# Reading the interface between a nanobody and GhoS

The target is the endoribonuclease GhoS from Salmonella enterica. The binder is a 121-residue nanobody, whose binding loops are CDR1, CDR2 and CDR3.

Target sequence: MNINTYIITFNDISNLPVKTAVLDAVLLPEGFSKIIADSYGIPRQLPLGSYAVINTMSKSGTERMIKFVCSKNLSIEPEFKTTLRDDYIF

Starting binder: QVQLQESGGGLVQAGGSLRLSCAASRSISSFNSMNWYRQPPGMQRELVATIDRYGITDYADSVKGRFTISRDRARNTVYLQMNSLKPEDTGVYYCNAIKFDAAANRIYQYWGQGTQVTVSS

Backbone model:
Amino acid sequence: MNINTYIITFNDISNLPVKTAVLDAVLLPEGFSKIIADSYGIPRQLPLGSYAVINTMSKSGTERMIKFVCSKNLSIEPEFKTTLRDDYIF
Amino acid sequence: QVQLQESGGGLVQAGGSLRLSCAASRSISSFNSMNWYRQPPGMQRELVATIDRYGITDYADSVKGRFTISRDRARNTVYLQMNSLKPEDTGVYYCNAIKFDAAANRIYQYWGQGTQVTVSS
Repeated sequence: MNINTYIITFNDISNLPVKTAVLDAVLLPEGFSKIIADSYGIPRQLPLGSYAVINTMSKSGTERMIKFVCSKNLSIEPEFKTTLRDDYIF
Repeated sequence: QVQLQESGGGLVQAGGSLRLSCAASRSISSFNSMNWYRQPPGMQRELVATIDRYGITDYADSVKGRFTISRDRARNTVYLQMNSLKPEDTGVYYCNAIKFDAAANRIYQYWGQGTQVTVSS
């Protein structure tokens, strides 16, 4: 089974051409979350500009999805880092 | 109450092609992804292809360049085009739909009954 949880961290969110509230409004309905359980099952609030997503894709597939969503819904091409949840430092 | 029904399996010679179909009883846009898995004889079920709600696809390395997942949202149907088939592609192919809640860390899966694909040498 290849279901993975990724943490997406947008670089330099203050320099994005859209406000973070706009980013939230696009991403949260698409299944992204600002809260995710850590490896011990404890819910964690992610820092501003970070989101969790669960999908069936590789890291590179997930990055393609994020680029597509940002381009199509926000007309932006942001820089971001994609980290597996189990590798993410809370 | 999600029903998934696969069709299009059968016997084919190596090098041949098959197209599998998966009809869903609900809108396929309501799921986070639609997937094809296969279970070779005596082996564990493995993911071979995935398509998300945006149409972004990904594949297992063993099928890249030979298999293509696609969808028809109007017909609530997902397809797997399988080209250049090899005997090792033999197995039961399952359609799978996934819906997830990342905040609750919950994953809902729905499975079809499977369709047999047999590739003779």

The site spans a helical face of GhoS (M65, F68, V69), neighbouring strands (A37, I54), a loop (T56 to S58) and the N-terminus. Numbering is sequential along each chain, with no antibody scheme.

All structures and binding changes here are computed predictions, not measurements. Each candidate makes one or two swaps in the binder and is compared with the parent, the best design so far. Only a candidate that improves on the parent replaces it.

## D58I/A103S

How does D58I/A103S alter the way the binder recognises the target?

Result: Predicted recognition worsens sharply. In CDR2, D58 lies against target M57 and hydrogen-bonds to the side chain and backbone of target S58, while A103 in CDR3 only grazes the target. The candidate cannot be placed reliably. Isoleucine cannot make those bonds, a plausible cause, though A103S is not tested separately.

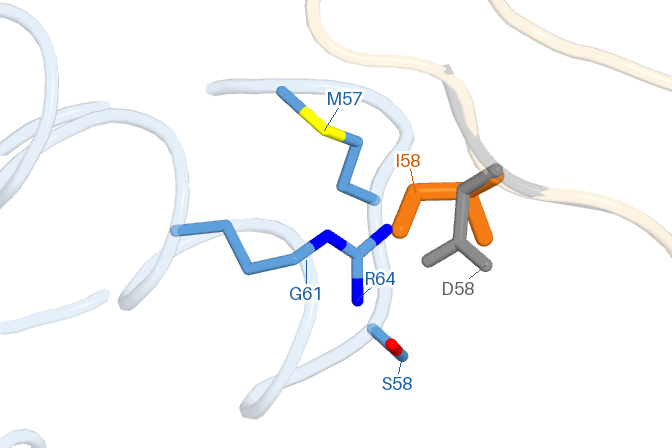
D58I overlaid on the parent's pose near target M57, S58 and R64, with the old side chain gray, the new one orange and target residues blue. Dashes in these pictures mark polar contacts in a single prediction; only those that persist from model to model count as bonds in the text.

## D58S

With D58S, does the binder become less sticky toward the target?

Result: Yes, it is predicted to be far less sticky. This swap alone leaves no trustworthy pose. Serine is polar but shorter and uncharged, so the bonds to target S58 probably need aspartate's reach or charge.

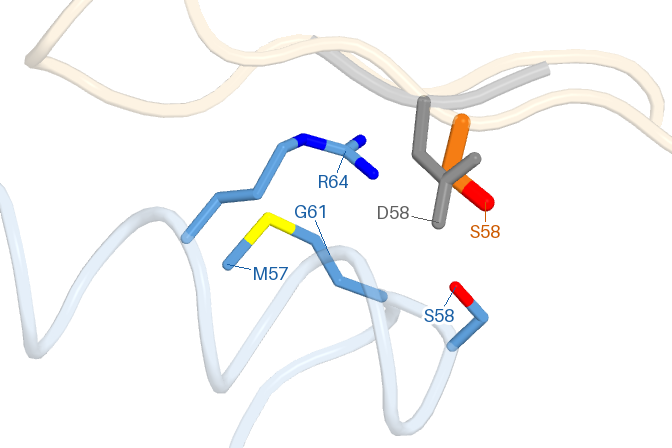
D58S beside target M57, S58, G61 and R64.

## Y54I

Is Y54I deleterious to binding?

Result: Yes, in the prediction. Isoleucine at this CDR2 position keeps tyrosine's contacts with target E30, M65, F68 and V69, but loses the hydrogen bond to E30. Small gains elsewhere do not compensate, suggesting that the bond matters.

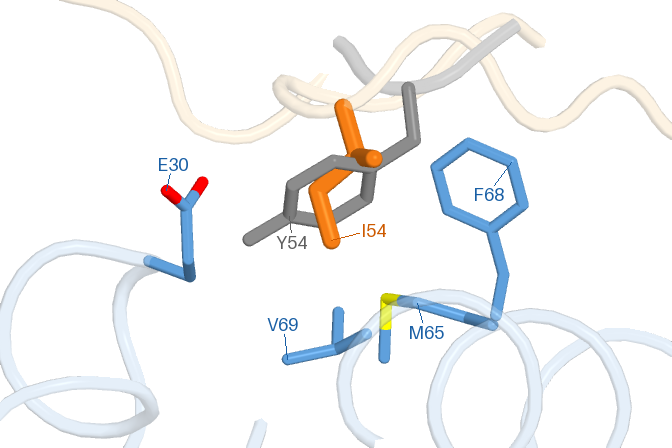
Y54I among target E30, M65, F68 and V69.

## F100M/A103Q

True or false: with F100M/A103Q, the binder no longer binds as well as the parent.

Result: False; predicted binding is about the same. In CDR3, methionine keeps phenylalanine's contact with target I54 and trades target G31 for N55, while Q103 finds no lasting partner. Another hydrophobic side chain seems acceptable at 100.

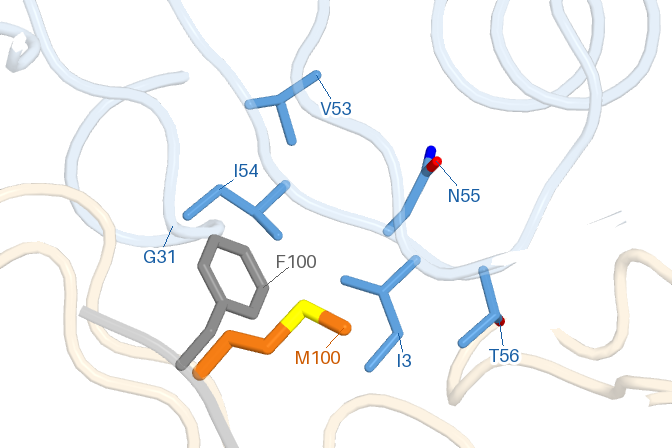
F100M near target G31, I54 and N55.

## S33A/I56F

What does S33A/I56F do to recognition?

Result: Predicted recognition is essentially unchanged. Binder position 33, in CDR1, only brushes target T56 either way. In CDR2, F56 keeps isoleucine's contacts with target M65 and F68 but leaves M57, and nearby hydrogen bonds to target R64 and the S58 backbone disappear. The hydrophobic patch apparently accommodates a ring, without net benefit.

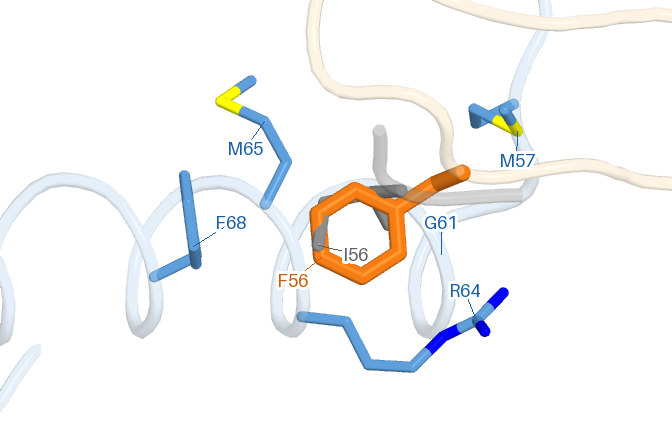
I56F near target M57, R64, M65 and F68.

## Y54F/D58K

Does Y54F/D58K make the binder less sticky?

Result: Yes, far less by prediction, and no dependable pose emerges. Phenylalanine lacks the hydroxyl that bonds to target E30, and lysine reverses the charge near target S58 and R64. Losing D58 was already costly alone, so Y54F's share is unknown.

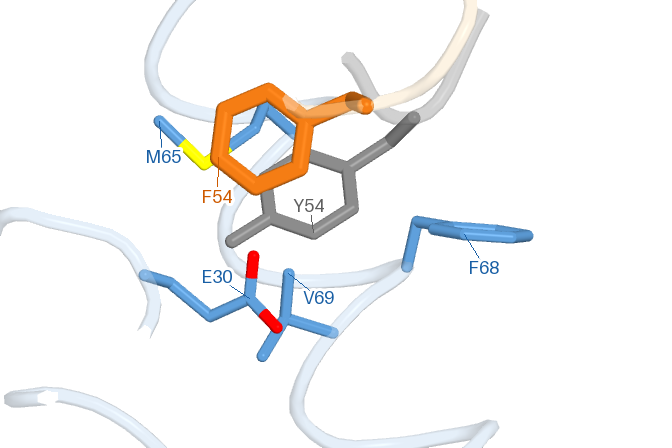
Y54F among target E30, M65, F68 and V69.

## D101N/Q109E

Does D101N/Q109E harm binding?

Result: No, it is predicted to be neutral. Binder position 101 makes no lasting contact with either side chain, and position 109 moves from target M1 to I3. Neither CDR3 residue forms a salt bridge, which may explain why shifting the charge matters little.

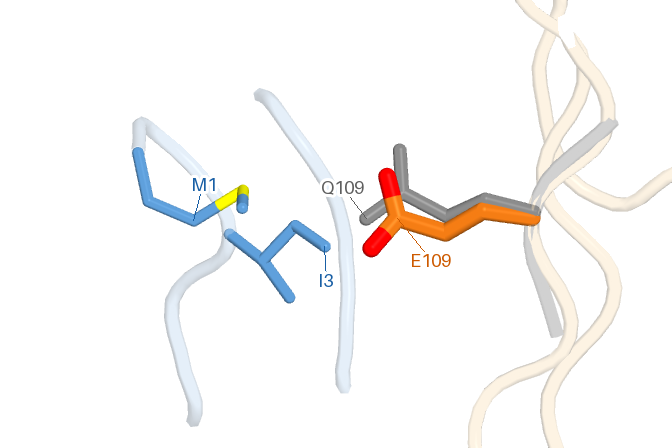
Q109E beside target M1 and I3.

## R53K/I56L

True or false: with R53K/I56L, the binder falls short of the parent.

Result: False; it is predicted to bind better and becomes the parent. In CDR2, R53 only skims target P29 and E30, whereas lysine forms a salt bridge with E30. L56 stays against target M65 and F68 while leaving M57. Either the charge pairing or leucine's shape could be responsible.

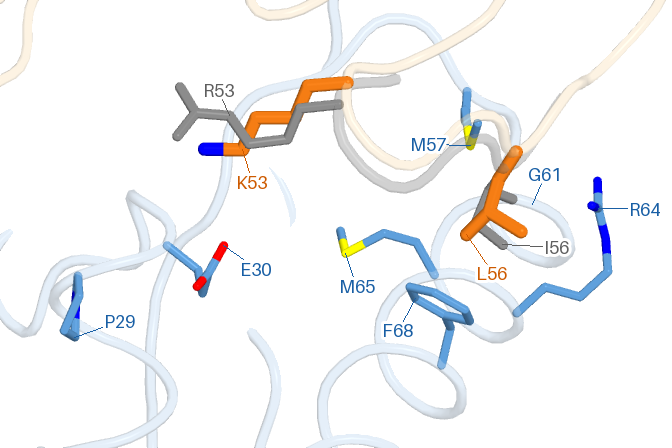
R53K/I56L near target P29, E30, M57, M65 and F68.

## Y54N/N105D

How does Y54N/N105D affect recognition?

Result: Predicted recognition improves, and both swaps are carried forward. The smaller N54 keeps the hydrogen bond to target E30 and touches only F68 on the hydrophobic patch. In CDR3, N105 has no stable contact in the parent, but D105 meets target A37 and forms a salt bridge with R85. That pairing may contribute to the gain, which comes despite binder K53 losing its own bridge.

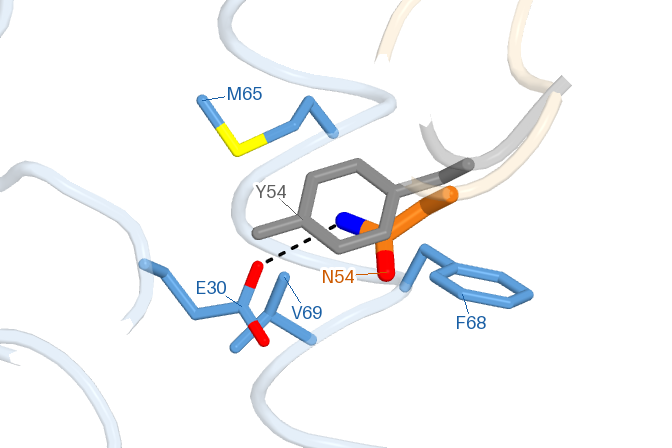
Y54N among target E30, M65, F68 and V69.

## Y59L/F100Y

With Y59L/F100Y, is the binder less sticky?

Result: Yes, much less in the model. L59 in CDR2 loses tyrosine's faint touch on target M1. Y100 keeps target I54 but loses I3 and N55, and the binder shifts position. A hydroxyl may suit this largely hydrophobic spot poorly, but either swap could drive the shift.

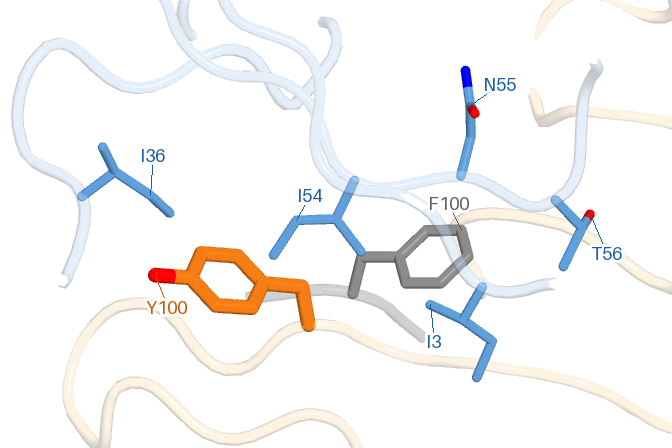
F100Y near target I3, I54 and N55.

## I107V

Is I107V deleterious?

Result: No, the predicted effect is neutral. Valine at this CDR3 position still rests against target I3 and I54, so isoleucine's extra carbon appears dispensable.

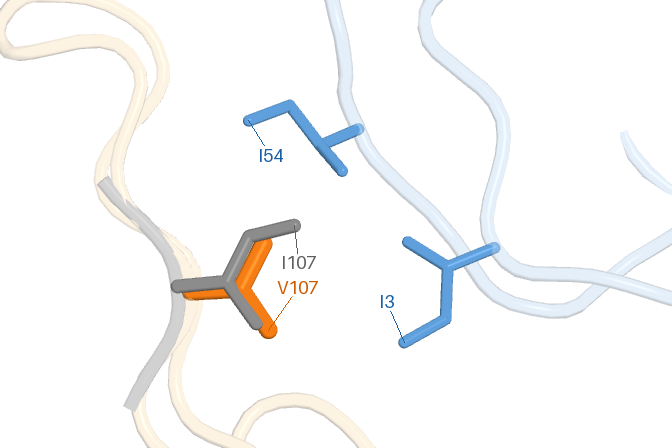
I107V beside target I3 and I54.

## K53S/N54Y

True or false: K53S/N54Y binds less well than the parent.

Result: True, as predicted by the model. Binder position 53 has no lasting contact before or after. Y54 keeps the bond to target E30 and adds contact with V69, so the contacts do not explain the decline. Asparagine may fit better, or losing lysine's charge may matter.

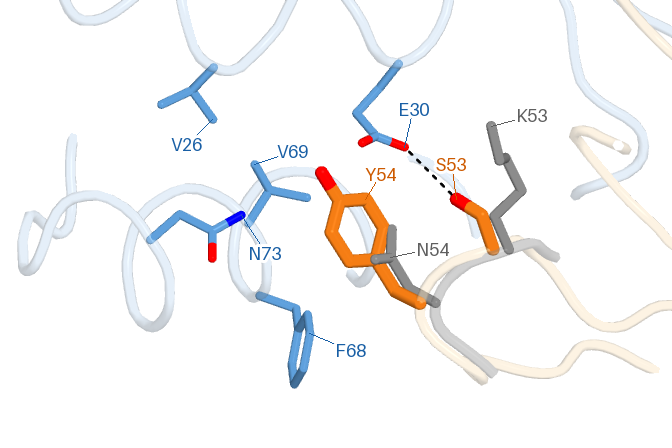
K53S/N54Y near target E30, F68 and V69.

## D105I

How does D105I change recognition?

Result: Predicted recognition worsens. Isoleucine still touches target A37 but cannot form the salt bridge with R85, and binder A102 leaves target I54. This single swap supports a role for negative charge at 105.

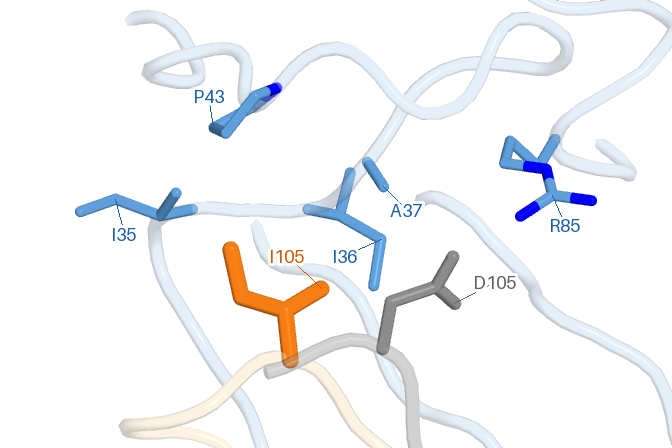
D105I near target A37 and R85.

## N32G

Does N32G leave the binder less sticky?

Result: No, it is predicted to be stickier and becomes the parent. This CDR1 position has no stable target contact as either residue. However, neighbouring binder S33 gains a hydrogen bond to target T56, while binder F100 loses target I3. Glycine's flexibility may let the loop settle more favorably.

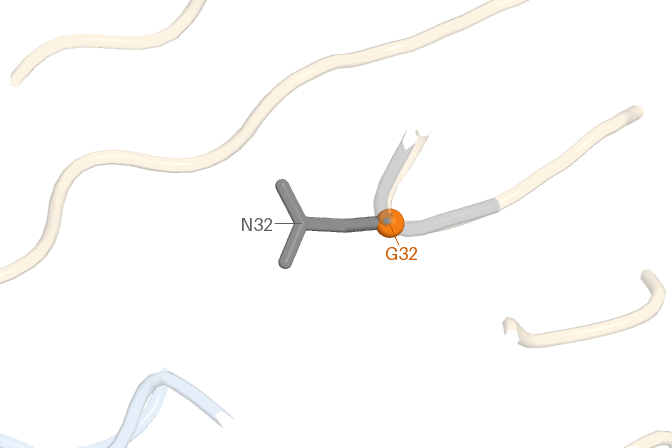
N32G, with no target residue close enough to be drawn.

## N54S

Is N54S harmful to binding?

Result: Yes, the predicted loss is large. Serine only grazes the target, giving up asparagine's bond to E30 and firm contact with F68. Binder S33 also loses its bond to target T56. Serine is probably too short to reach E30.

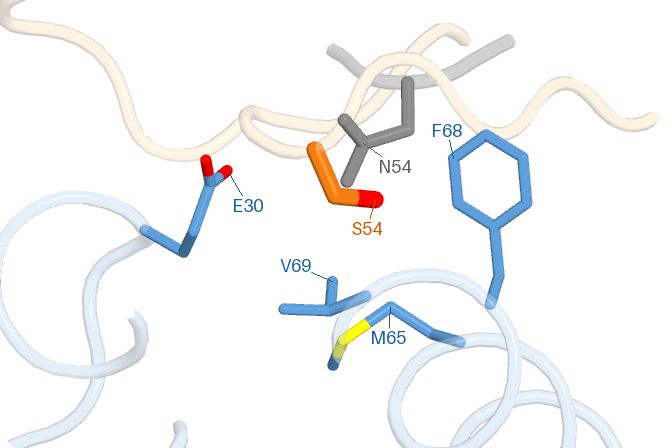
N54S among target E30, M65, F68 and V69.

## D101N

True or false: with D101N, the binder no longer matches the parent.

Result: False; predicted binding is about as good. Both side chains merely brush target I54, so this CDR3 charge seems to contribute little.

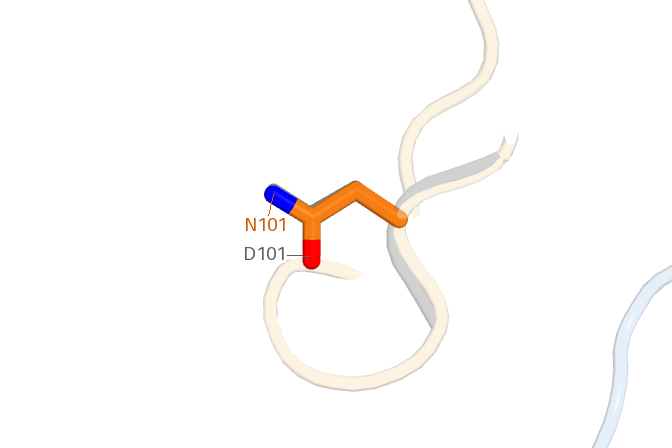
D101N, with no target residue near enough to show.

## L56T

How does L56T alter recognition?

Result: Predicted recognition deteriorates greatly, leaving no reliable pose. Leucine lies against target M65 and F68, and the smaller, polar threonine probably covers that hydrophobic surface poorly.

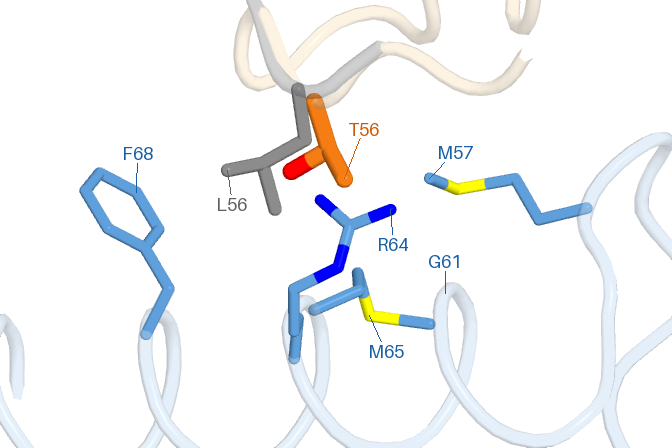
L56T overlaid on the parent's pose near target M65 and F68.

## D52N/L56I

With D52N/L56I, does the binder lose stickiness?

Result: No, it is predicted to be about equally sticky. In CDR2, N52 loosens aspartate's contact with target M57, while I56 picks up M57 and keeps M65 and F68. The effects may offset each other, or both may be small.

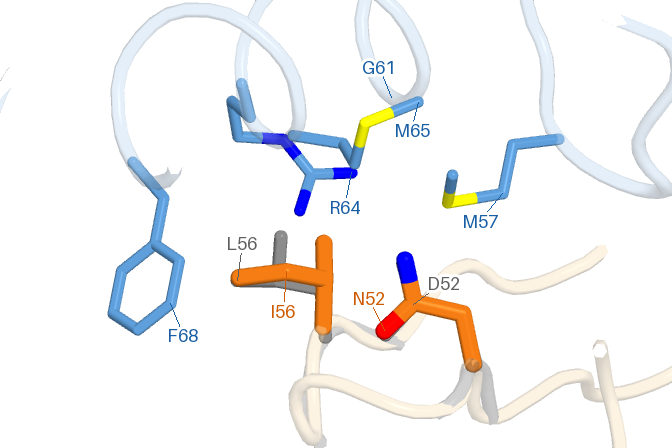
D52N/L56I near target M57, M65 and F68.

## L56R/I98P

Is L56R/I98P deleterious?

Result: Yes, severely so in the prediction, with no credible pose. Arginine brings charge to where leucine meets target M65 and F68, close to positive R64. Proline replaces the CDR3 isoleucine that touches target I3 and constrains the backbone. Either could be the cause.

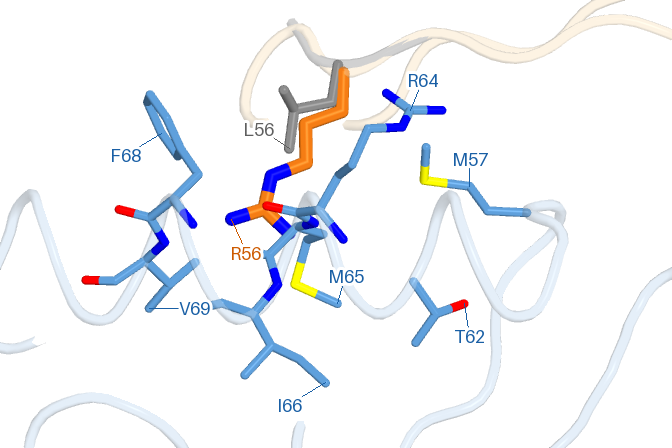
L56R overlaid on the parent's pose near target R64, M65 and F68.

## The final design

The best design carries N32G/R53K/Y54N/I56L/N105D. It is predicted to bind far better than the starting nanobody, and its interface is modelled with confidence.

Final binder: QVQLQESGGGLVQAGGSLRLSCAASRSISSFGSMNWYRQPPGMQRELVATIDKNGLTDYADSVKGRFTISRDRARNTVYLQMNSLKPEDTGVYYCNAIKFDAAADRIYQYWGQGTQVTVSS

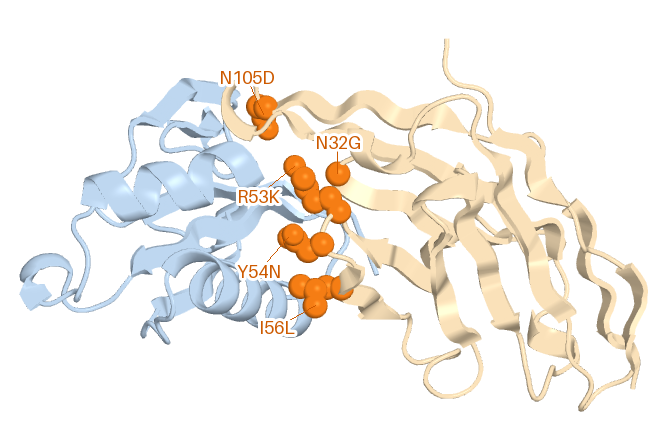
The whole final complex, with the target pale blue, the binder pale orange and side chains that differ from the start as orange spheres.

## What GhoS wants from a binder

The predictions favor an interface centred on CDR2. Binder position 58 does best as aspartate, which bonds to target S58 and, in the final design, forms a salt bridge with R64. Position 54 needs a side chain that can reach and hydrogen-bond to target E30, as asparagine and tyrosine do. Position 56 suits a sizeable hydrophobic residue against target M65 and F68: leucine, isoleucine or phenylalanine.

In CDR3, they favor aspartate at 105, facing target R85, and hydrophobic residues at 98, 100 and 107 over target I3 and I54. In CDR1, they favor glycine at 32, with binder S33 and N35 joining T50 of CDR2 in bonding to target T56. Binder position 101 accepts aspartate or asparagine.

The predictions argue against replacing D58, using serine or isoleucine at 54, putting threonine at 56, or exchanging the charge at 105 for isoleucine. Y59L/F100Y and L56R/I98P are also best avoided, although the blame within each pair is unresolved.